The target is an HTH marR-type domain-containing protein from Micrococcales.

Target sequence: MAPTTDDDADLMAAFAAVVRANTSLVGQLSARAGIHENALRALVLVSDTGYSTPTEVAGYLGLTSGAVTNMIDRMTSAGLLERAPNPADRRGSLLRLLPPGEAVVEDYRARYGAMLRAVDGAHGGGLHQVLNALATGLYEQAADTVAERE

Starting binder sequence: GLGKEIREFRKAFRENNKEELRKIFKRILKKLKAYPGFNDEYERELDEAFDRFMEMAEKAEEDPSYIQDAKHHQYIFIRLAADIEEELKELQ

Here is the predicted structure of the unmutated complex.
């Protein structure tokens, strides 16, 4: 019927450990930058994925549009990013990193990149395929959950 | 609820059926517009999220390195539509 209970418990524990460790690292990097964890996540998102509008940031972070507006206003006031006109859609704006925001992302990438390379090397390569499969599974579960709303 | 439309949207994406994706988007938009309280900002957000998803899906056809971006933008659109519906229901 099901895989062994010990195997399932081991996978869940390992995944939980990754989630907790990542939360700790995001917390330390955001504290070092003097910003809230959600601001760090937004900077990385804008830099890494081409997400460049407030709507995209809100969707990624699971925030209301009002909460995102407040956060972006504070990040703009702190000089981390700016709003620019969206040439493809006059009704909206694009988010663009400023040099202090780029520096935060650069630090993030250096830390995560070094760690990921070391783990991949220590375990024979192929980590990107496993991580992509995990991301796909998480998005599928999230989309299933949304589809189940009444 | 948008469950049926969401499931059809995900199927159309897996099948790379852009005509069907656009038809489903129009049905979602029509259903949401029927709610009192639907406004131009909701429509702008939905248009933006759908357009970004379609852009990433098109890039992923030519370059597999975009497939995770396309999956992410699919989720953003689906969640946005469902969140807007919940907000509109709470206004009733």
């Amino acid at each position: 019927m099901a895989p062994t209970t010990d195997d399932d418990a081991d996978l869940m524990a390992a995944f939980a450990a990754v989630v907790r460790a990542n939360t700790s690292l995001v917390g330390q990097l955001s504290a070092r930058a003097g910003i809230h964890e959600n601001a760090l996540r937004a900077l990385v998102l804008v830099s890494d994925t081409g997400y460049s509008t407030p709507t995209e940031v809100a969707g990624y972070l699971g925030l209301t549009s009002g909460a995102v507006t407040n956060m972006i206003d504070r990040m703009t006031s702190a000089g981390l990013l700016e709003r620019a006109p969206n040439p493809a859609d006059r009704r909206g704006s694009l988010l663009r990193l400023l040099p202090p925001g780029e520096a935060v992302v650069e630090d993030y990438r250096a830390r995560y990149g070094a760690m990921l390379r070391a783990v991949d090397g220590a375990h024979g390569g192929g980590l990107h395929q496993v991580l992509n499969a995990l991301a796909t599974g998480l998005y599928e579960q999230a989309a299933d959950t949304v589809a189940e709303r009444e | 609820g948008l469950g049926k439309e969401i499931r059809e949207f995900r199927k159309a994406f897996r099948e790379n059926n852009k005509e069907e994706l656009r038809k489903i988007f129009k049905r979602i938009l029509k259903k949401l517009k029927a709610y009192p309280g639907f406004n131009d900002e909701y429509e702008r957000e939905l248009d933006e999220a759908f357009d970004r998803f379609m852009e990433m899906a098109e890039k992923a056809e030519e370059d597999p390195s975009y497939i995770q971006d396309a999956k992410h933008h699919q989720y953003i659109f689906i969640r946005l539509a469902a969140d807007i519906e919940e907000e509109l229901k709470e206004l009733q």

All structures and outcomes described here are computed predictions, and none comes from an experiment.

What does Arg10→Met/Tyr75→Phe do to the starting binder? Arg10, in helix 1, touches target Ala143 and forms a salt bridge with Asp144, while Tyr75, in helix 4, lies against target Tyr139 and Ala142. The mutant is predicted to improve binding and becomes the current lead. Met10 keeps the alanine contact without the salt bridge, Phe75 meets target Ala142, Ala143 and Val146, and binder Lys71 loses its hydrogen bond to target Thr136. Nonpolar side chains probably suit this alanine-rich surface, though neither replacement can be credited alone.

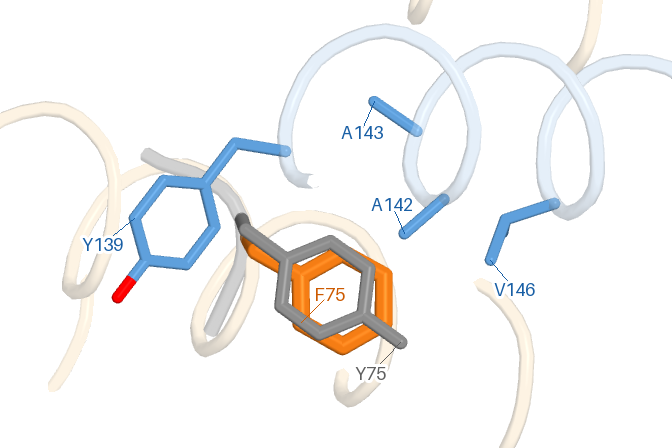
Tyr75→Phe, with the old side chain in gray, the new in orange, and target Tyr139, Ala142, Ala143 and Val146 in blue. Here and below, any dashes link polar atoms that lie close in one sampled model; the description keeps to bonds found in a majority of the models.

How does Arg44→His/Asp47→Glu fare in binder helix 3? Arg44 pairs with target Asp89 and touches Arg91, which forms a salt bridge with binder Asp47. Predicted binding is essentially unchanged, so the current lead stays. His44 hydrogen-bonds to both target residues, whereas Glu47 finds no lasting partner. The new bonds may offset the lost charge pairs.

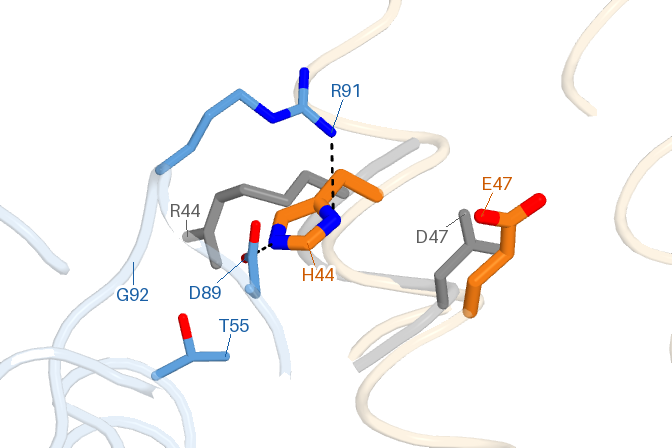
Arg44→His/Asp47→Glu beside target Thr55, Asp89, Arg91 and Gly92.

What about His72→Phe on its own? This helix 4 histidine rests against target Tyr60 and Tyr139. The replacement is predicted to improve binding and is carried forward. Phe72 keeps both tyrosines and also reaches target Leu45, while binder Leu80 gains contact with target Thr55. A leucine and two aromatic rings make a largely hydrophobic pocket, which likely suits a phenyl ring better than a polar imidazole.

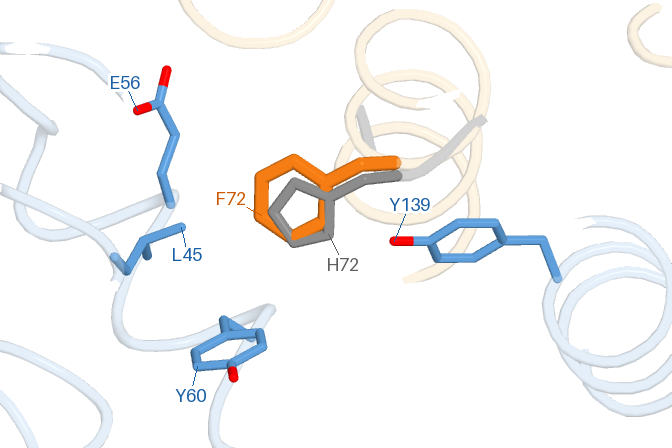
His72→Phe among target Leu45, Glu56, Tyr60 and Tyr139.

What follows from Lys71→Tyr/Arg79→Lys/Glu85→His, all in helix 4? Lys71 touches target Thr136 and Tyr139, Arg79 hydrogen-bonds to the backbone of target Gly59 close to Arg149, and Glu85 has no stable contact. Together they are predicted to improve binding, and this mutant becomes the current lead.

Tyr71 keeps the lysine's neighbors and adds packing and a hydrogen bond with target Glu140. Lys79 only grazes target Gly59 but no longer crowds the like-charged Arg149, and His85 hydrogen-bonds to target Glu150. Elsewhere, binder Leu2 and Arg7 engage target Glu150 and Asp144, respectively, while binder Phe75 leaves target Val146 and binder Ala82 and Glu86 lose interactions with target Arg149. New hydrogen bonds and reduced repulsion could both contribute.

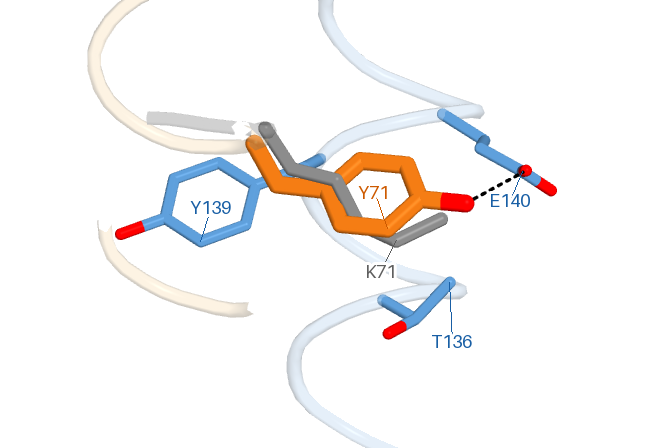
Lys71→Tyr with target Thr136, Tyr139 and Glu140.

Does Ile6→Leu/Arg44→Leu make a difference? Ile6, in helix 1, touches target Ala147, and Arg44 has its salt bridge to target Asp89 and its contact with Arg91. The pair is predicted to impair binding and is set aside. Leu6 still meets the alanine, but Leu44 hardly reaches either charged residue, and binder Arg52 loses its packing against target Tyr51. Leaving the charged loop without a polar partner is a plausible cause, although Leu6 may share the blame.

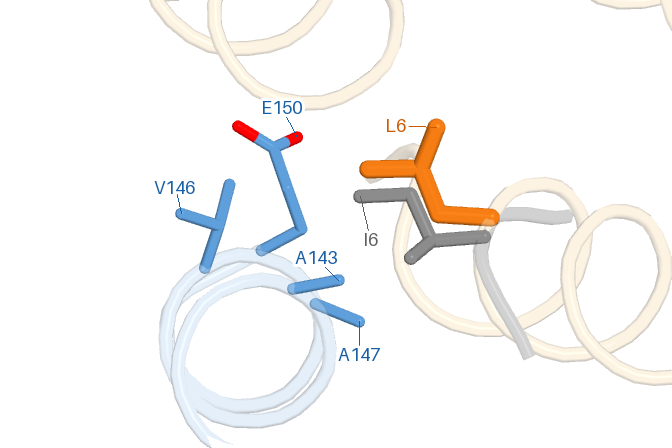
Ile6→Leu near target Ala143, Val146, Ala147 and Glu150.

How does the binder respond to Leu2→Pro/Glu45→Ser/His85→Val? The backbone of Leu2, in helix 1, hydrogen-bonds to target Glu150, as does His85, while Glu45 in helix 3 just brushes target Thr55. This combination is predicted to impair binding, leaving the current lead in place. Pro2 still touches target Glu150 but has no amide hydrogen to donate, Val85 scarcely reaches it, and Ser45 has no persistent contact. Binder Glu86 also ends up near that glutamate, so the cost may come from trading hydrogen bonds for repulsion.

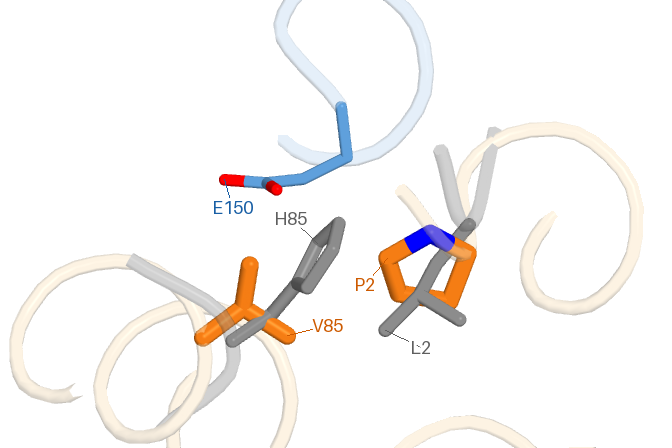
Leu2→Pro/His85→Val around target Glu150.

What happens with Arg52→His/Phe72→Trp/Phe75→Leu? Arg52, in helix 3, hydrogen-bonds to target Tyr51 and forms a salt bridge with Glu56. Phe72 occupies the hydrophobic pocket, and Phe75 covers target Ala142 and Ala143. The mutant is predicted to impair binding severely and is dropped. His52 hydrogen-bonds to target Glu56 but gives up the salt bridge and the tyrosine, which binder Met56 now touches. Trp72 keeps the pocket contacts and extends to target Glu56, while Leu75 retains both alanines. The lost arginine network, a bulky indole, or both may be responsible.

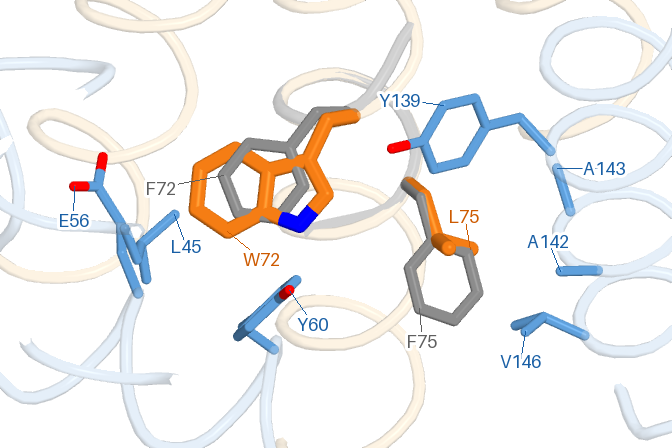
Phe72→Trp/Phe75→Leu with target Leu45, Glu56, Tyr60, Tyr139, Ala142, Ala143 and Val146.

Where does Gly3→Asn/Arg44→Tyr/Phe72→Met take the design? Gly3, in helix 1, skims target Ala147 and Glu150, Arg44 pairs with target Asp89, and Phe72 sits in the pocket. These replacements are predicted to impair binding and are not kept. Yet Asn3 hydrogen-bonds to the backbone of target Ala147, Tyr44 bonds to target Asp89 and the Gly92 backbone, and Met72 touches the same pocket residues. Losing an aromatic ring at 72 or a charge at 44 may outweigh the added bonds.

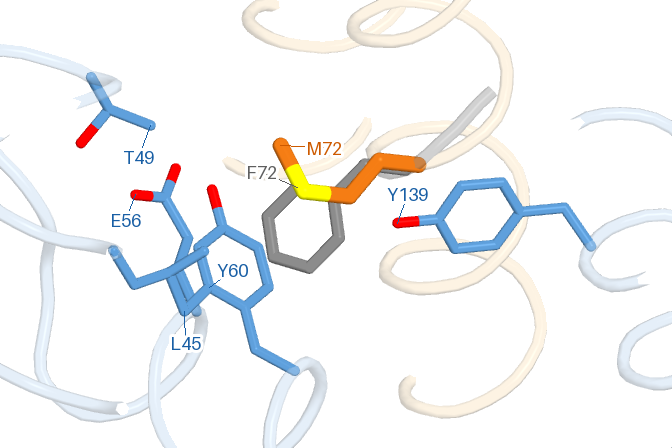
Phe72→Met amid target Leu45, Thr49, Glu56, Tyr60 and Tyr139.

What is the effect of Glu48→Asn/Phe75→Leu? Glu48, in helix 3, hydrogen-bonds to target Thr53 but lies near the like-charged Asp89, and Phe75 rests on target Ala142 and Ala143. Binding is predicted to stay about the same, and the current lead is retained. Asn48 switches its hydrogen bond to target Asp89, and Leu75 touches target Tyr139 as well as the alanines. Binder Lys79 gains a bond to the backbone of target Gly59, while binder Gln68 loses packing against target Asn132. Leucine seems tolerable at 75, unless the two replacements mask each other.

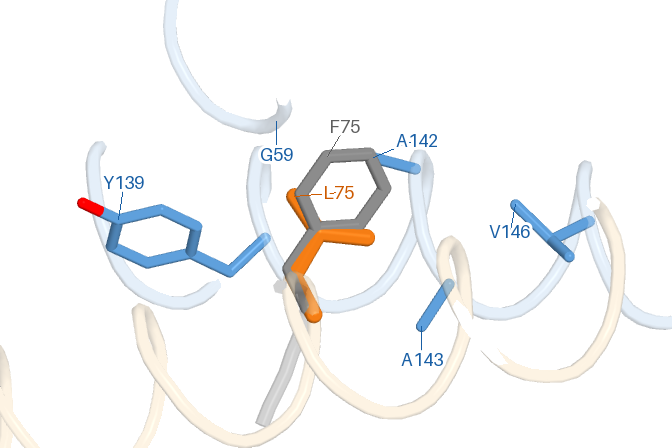
Phe75→Leu beside target Gly59, Tyr139, Ala142, Ala143 and Val146.

How does Glu48→Leu/Ile76→Tyr compare? Glu48 bonds to target Thr53, and Ile76, in helix 4, fits against target Glu56 and Gly59. This mutant is predicted to impair binding and goes no further. Leu48 touches target Asp89 without a hydrogen bond, and Tyr76 spreads onto target Thr55. Binder His73 and Leu80 lose their contacts with that target helix, although binder Glu41 gains a salt bridge to target Arg91. The large ring may displace its neighbors, and the missing polar group at 48 could also matter.

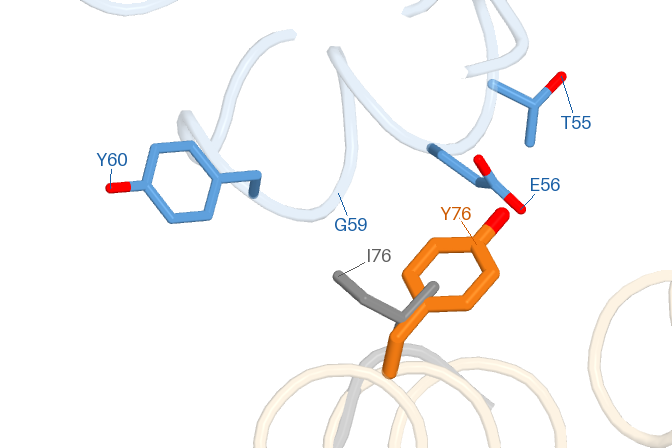
Ile76→Tyr against target Thr55, Glu56, Gly59 and Tyr60.

What comes of Phe72→His/His73→Ser? Phe72 contacts target Leu45, Tyr60 and Tyr139, and the adjacent His73 leans on target Glu56. The change is predicted to impair binding, so the current lead stands. His72 reaches the same pocket residues, while Ser73 nearly loses the glutamate. This agrees with the earlier preference for phenylalanine over histidine, though the shorter serine may add to the cost.

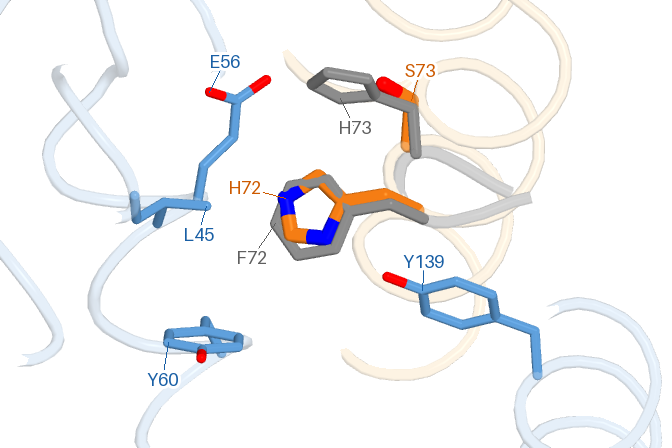
Phe72→His/His73→Ser with target Leu45, Glu56, Tyr60 and Tyr139.

And what of Glu48→Gln/Ile76→Ser? In the current lead, Glu48 holds target Thr53, and Ile76 covers target Glu56 and Gly59. The two replacements are predicted to impair binding and are discarded. Gln48 makes only glancing contact with target Thr53 and Asn86, Ser76 hardly meets target Glu56, and binder Leu80 leaves target Thr55. Binder Arg44 also sits close to the positive charge of target Arg91. Serine is probably too small to cover the surface beside a glycine, but its effect cannot be separated from the lost hydrogen bond at 48.

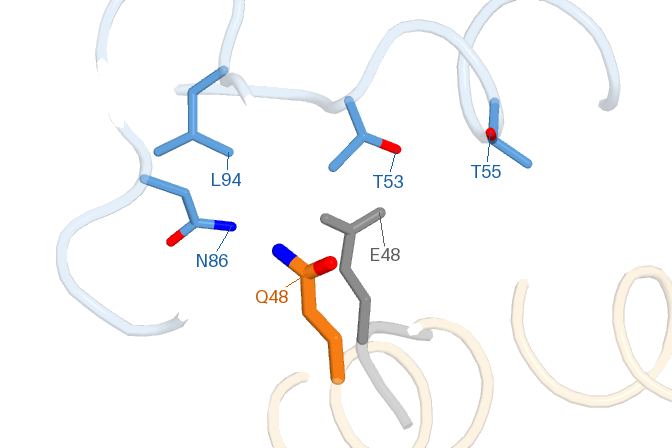
Glu48→Gln near target Thr53, Thr55, Asn86 and Leu94.

What does Phe72→Val do alone? The phenyl ring spans target Leu45, Tyr60 and Tyr139. Valine is predicted to impair binding, and phenylalanine stays. Val72 retains only target Tyr139, which binder Phe75 now also touches, and binder Arg44 loses packing against target Arg91. Being hydrophobic is apparently not enough when the side chain cannot reach across the pocket.

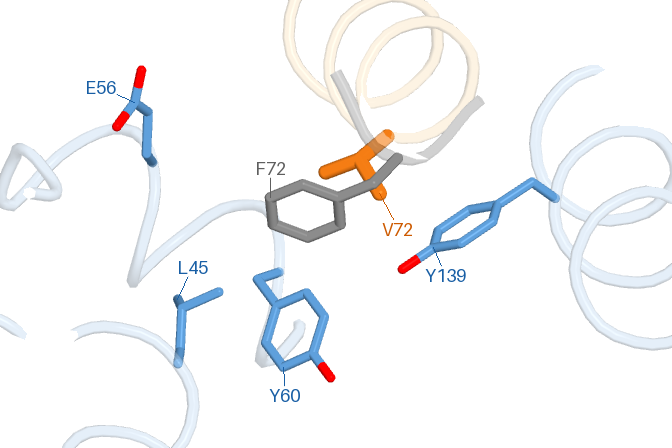
Phe72→Val among target Leu45, Glu56, Tyr60 and Tyr139.

How does Gly1→Arg/Leu2→Arg/Ala82→Arg play out? All three positions face target Glu150: the terminal Gly1 grazes it, Leu2 bonds to it through the backbone, and Ala82 touches it from helix 4. The mutant is predicted to impair binding greatly and is not adopted. None of the new arginines forms a salt bridge with that glutamate. Arg1 has no settled contact, the hydrogen bonds from binder positions 2 and 85 disappear, and Arg82 reaches target Val146 but lies near Arg149. Repulsion and lost bonds together offer a likely explanation.

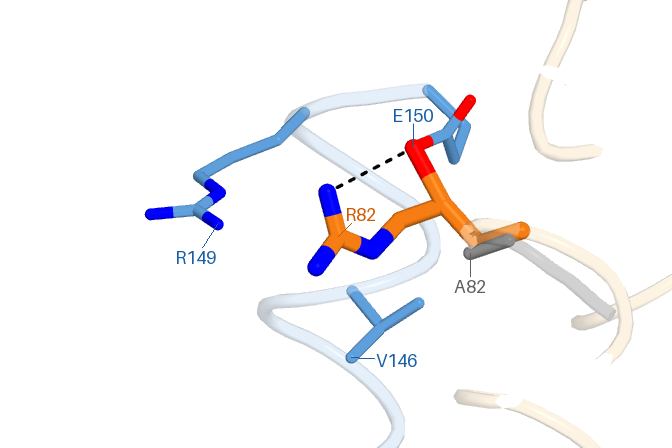
Ala82→Arg beside target Val146, Arg149 and Glu150.

What does adding a hydroxyl through Phe72→Tyr do? Phe72 again starts against target Leu45, Tyr60 and Tyr139. This single replacement is predicted to impair binding sharply and is rejected. Tyr72 keeps those neighbors, but binder His73 and Ile76 lose packing against target Glu56, as does binder Glu48 against target Thr53. The pocket contacts alone do not explain so large an effect. Perhaps the hydroxyl is costly to bury and shifts the surrounding interface.

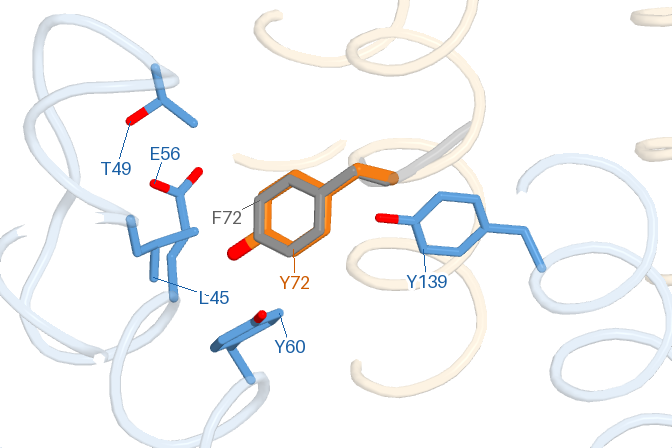
Phe72→Tyr amid target Leu45, Thr49, Glu56, Tyr60 and Tyr139.

The best design overall carries Arg10→Met/Lys71→Tyr/His72→Phe/Tyr75→Phe/Arg79→Lys/Glu85→His. It is predicted to bind far better than the starting binder, and its interface is modelled with confidence.

Final binder sequence: GLGKEIREFMKAFRENNKEELRKIFKRILKKLKAYPGFNDEYERELDEAFDRFMEMAEKAEEDPSYIQDAYFHQFIFIKLAADIHEELKELQ

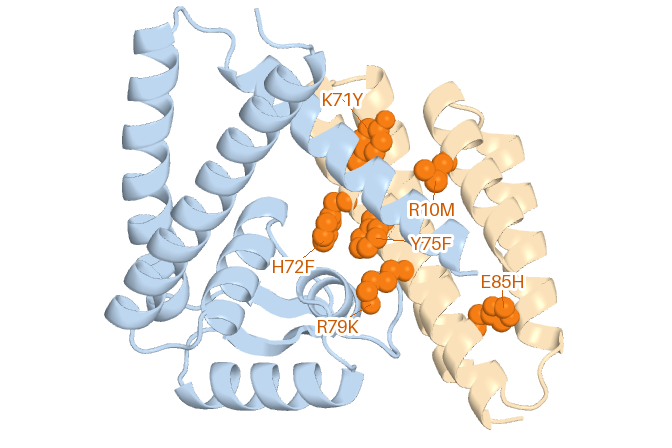
The whole final complex, with the target in pale blue, the binder in pale orange, and side chains that differ from the start as orange spheres.

Most clearly, the predictions favor phenylalanine at binder position 72, in the pocket formed by target Leu45, Tyr60 and Tyr139. Histidine, valine and especially tyrosine do worse there, as do the combined mutants containing methionine or tryptophan.

The other preferences rest on grouped replacements and are less certain. The predictions favor nonpolar side chains at binder positions 10 and 75 near target Ala143, tyrosine at 71 beside target Glu140, and a medium-sized hydrophobe such as isoleucine at 76 over target Gly59. Around this core they favor polar partners: binder Arg52 for target Tyr51 and Glu56, arginine or histidine at 44 for target Asp89, a hydrogen-bonding residue at 48, and His85 and the Leu2 backbone for target Glu150. They argue against removing these bonds without compensation, against much larger or smaller side chains at 76, and against placing positive charge close to target Arg149.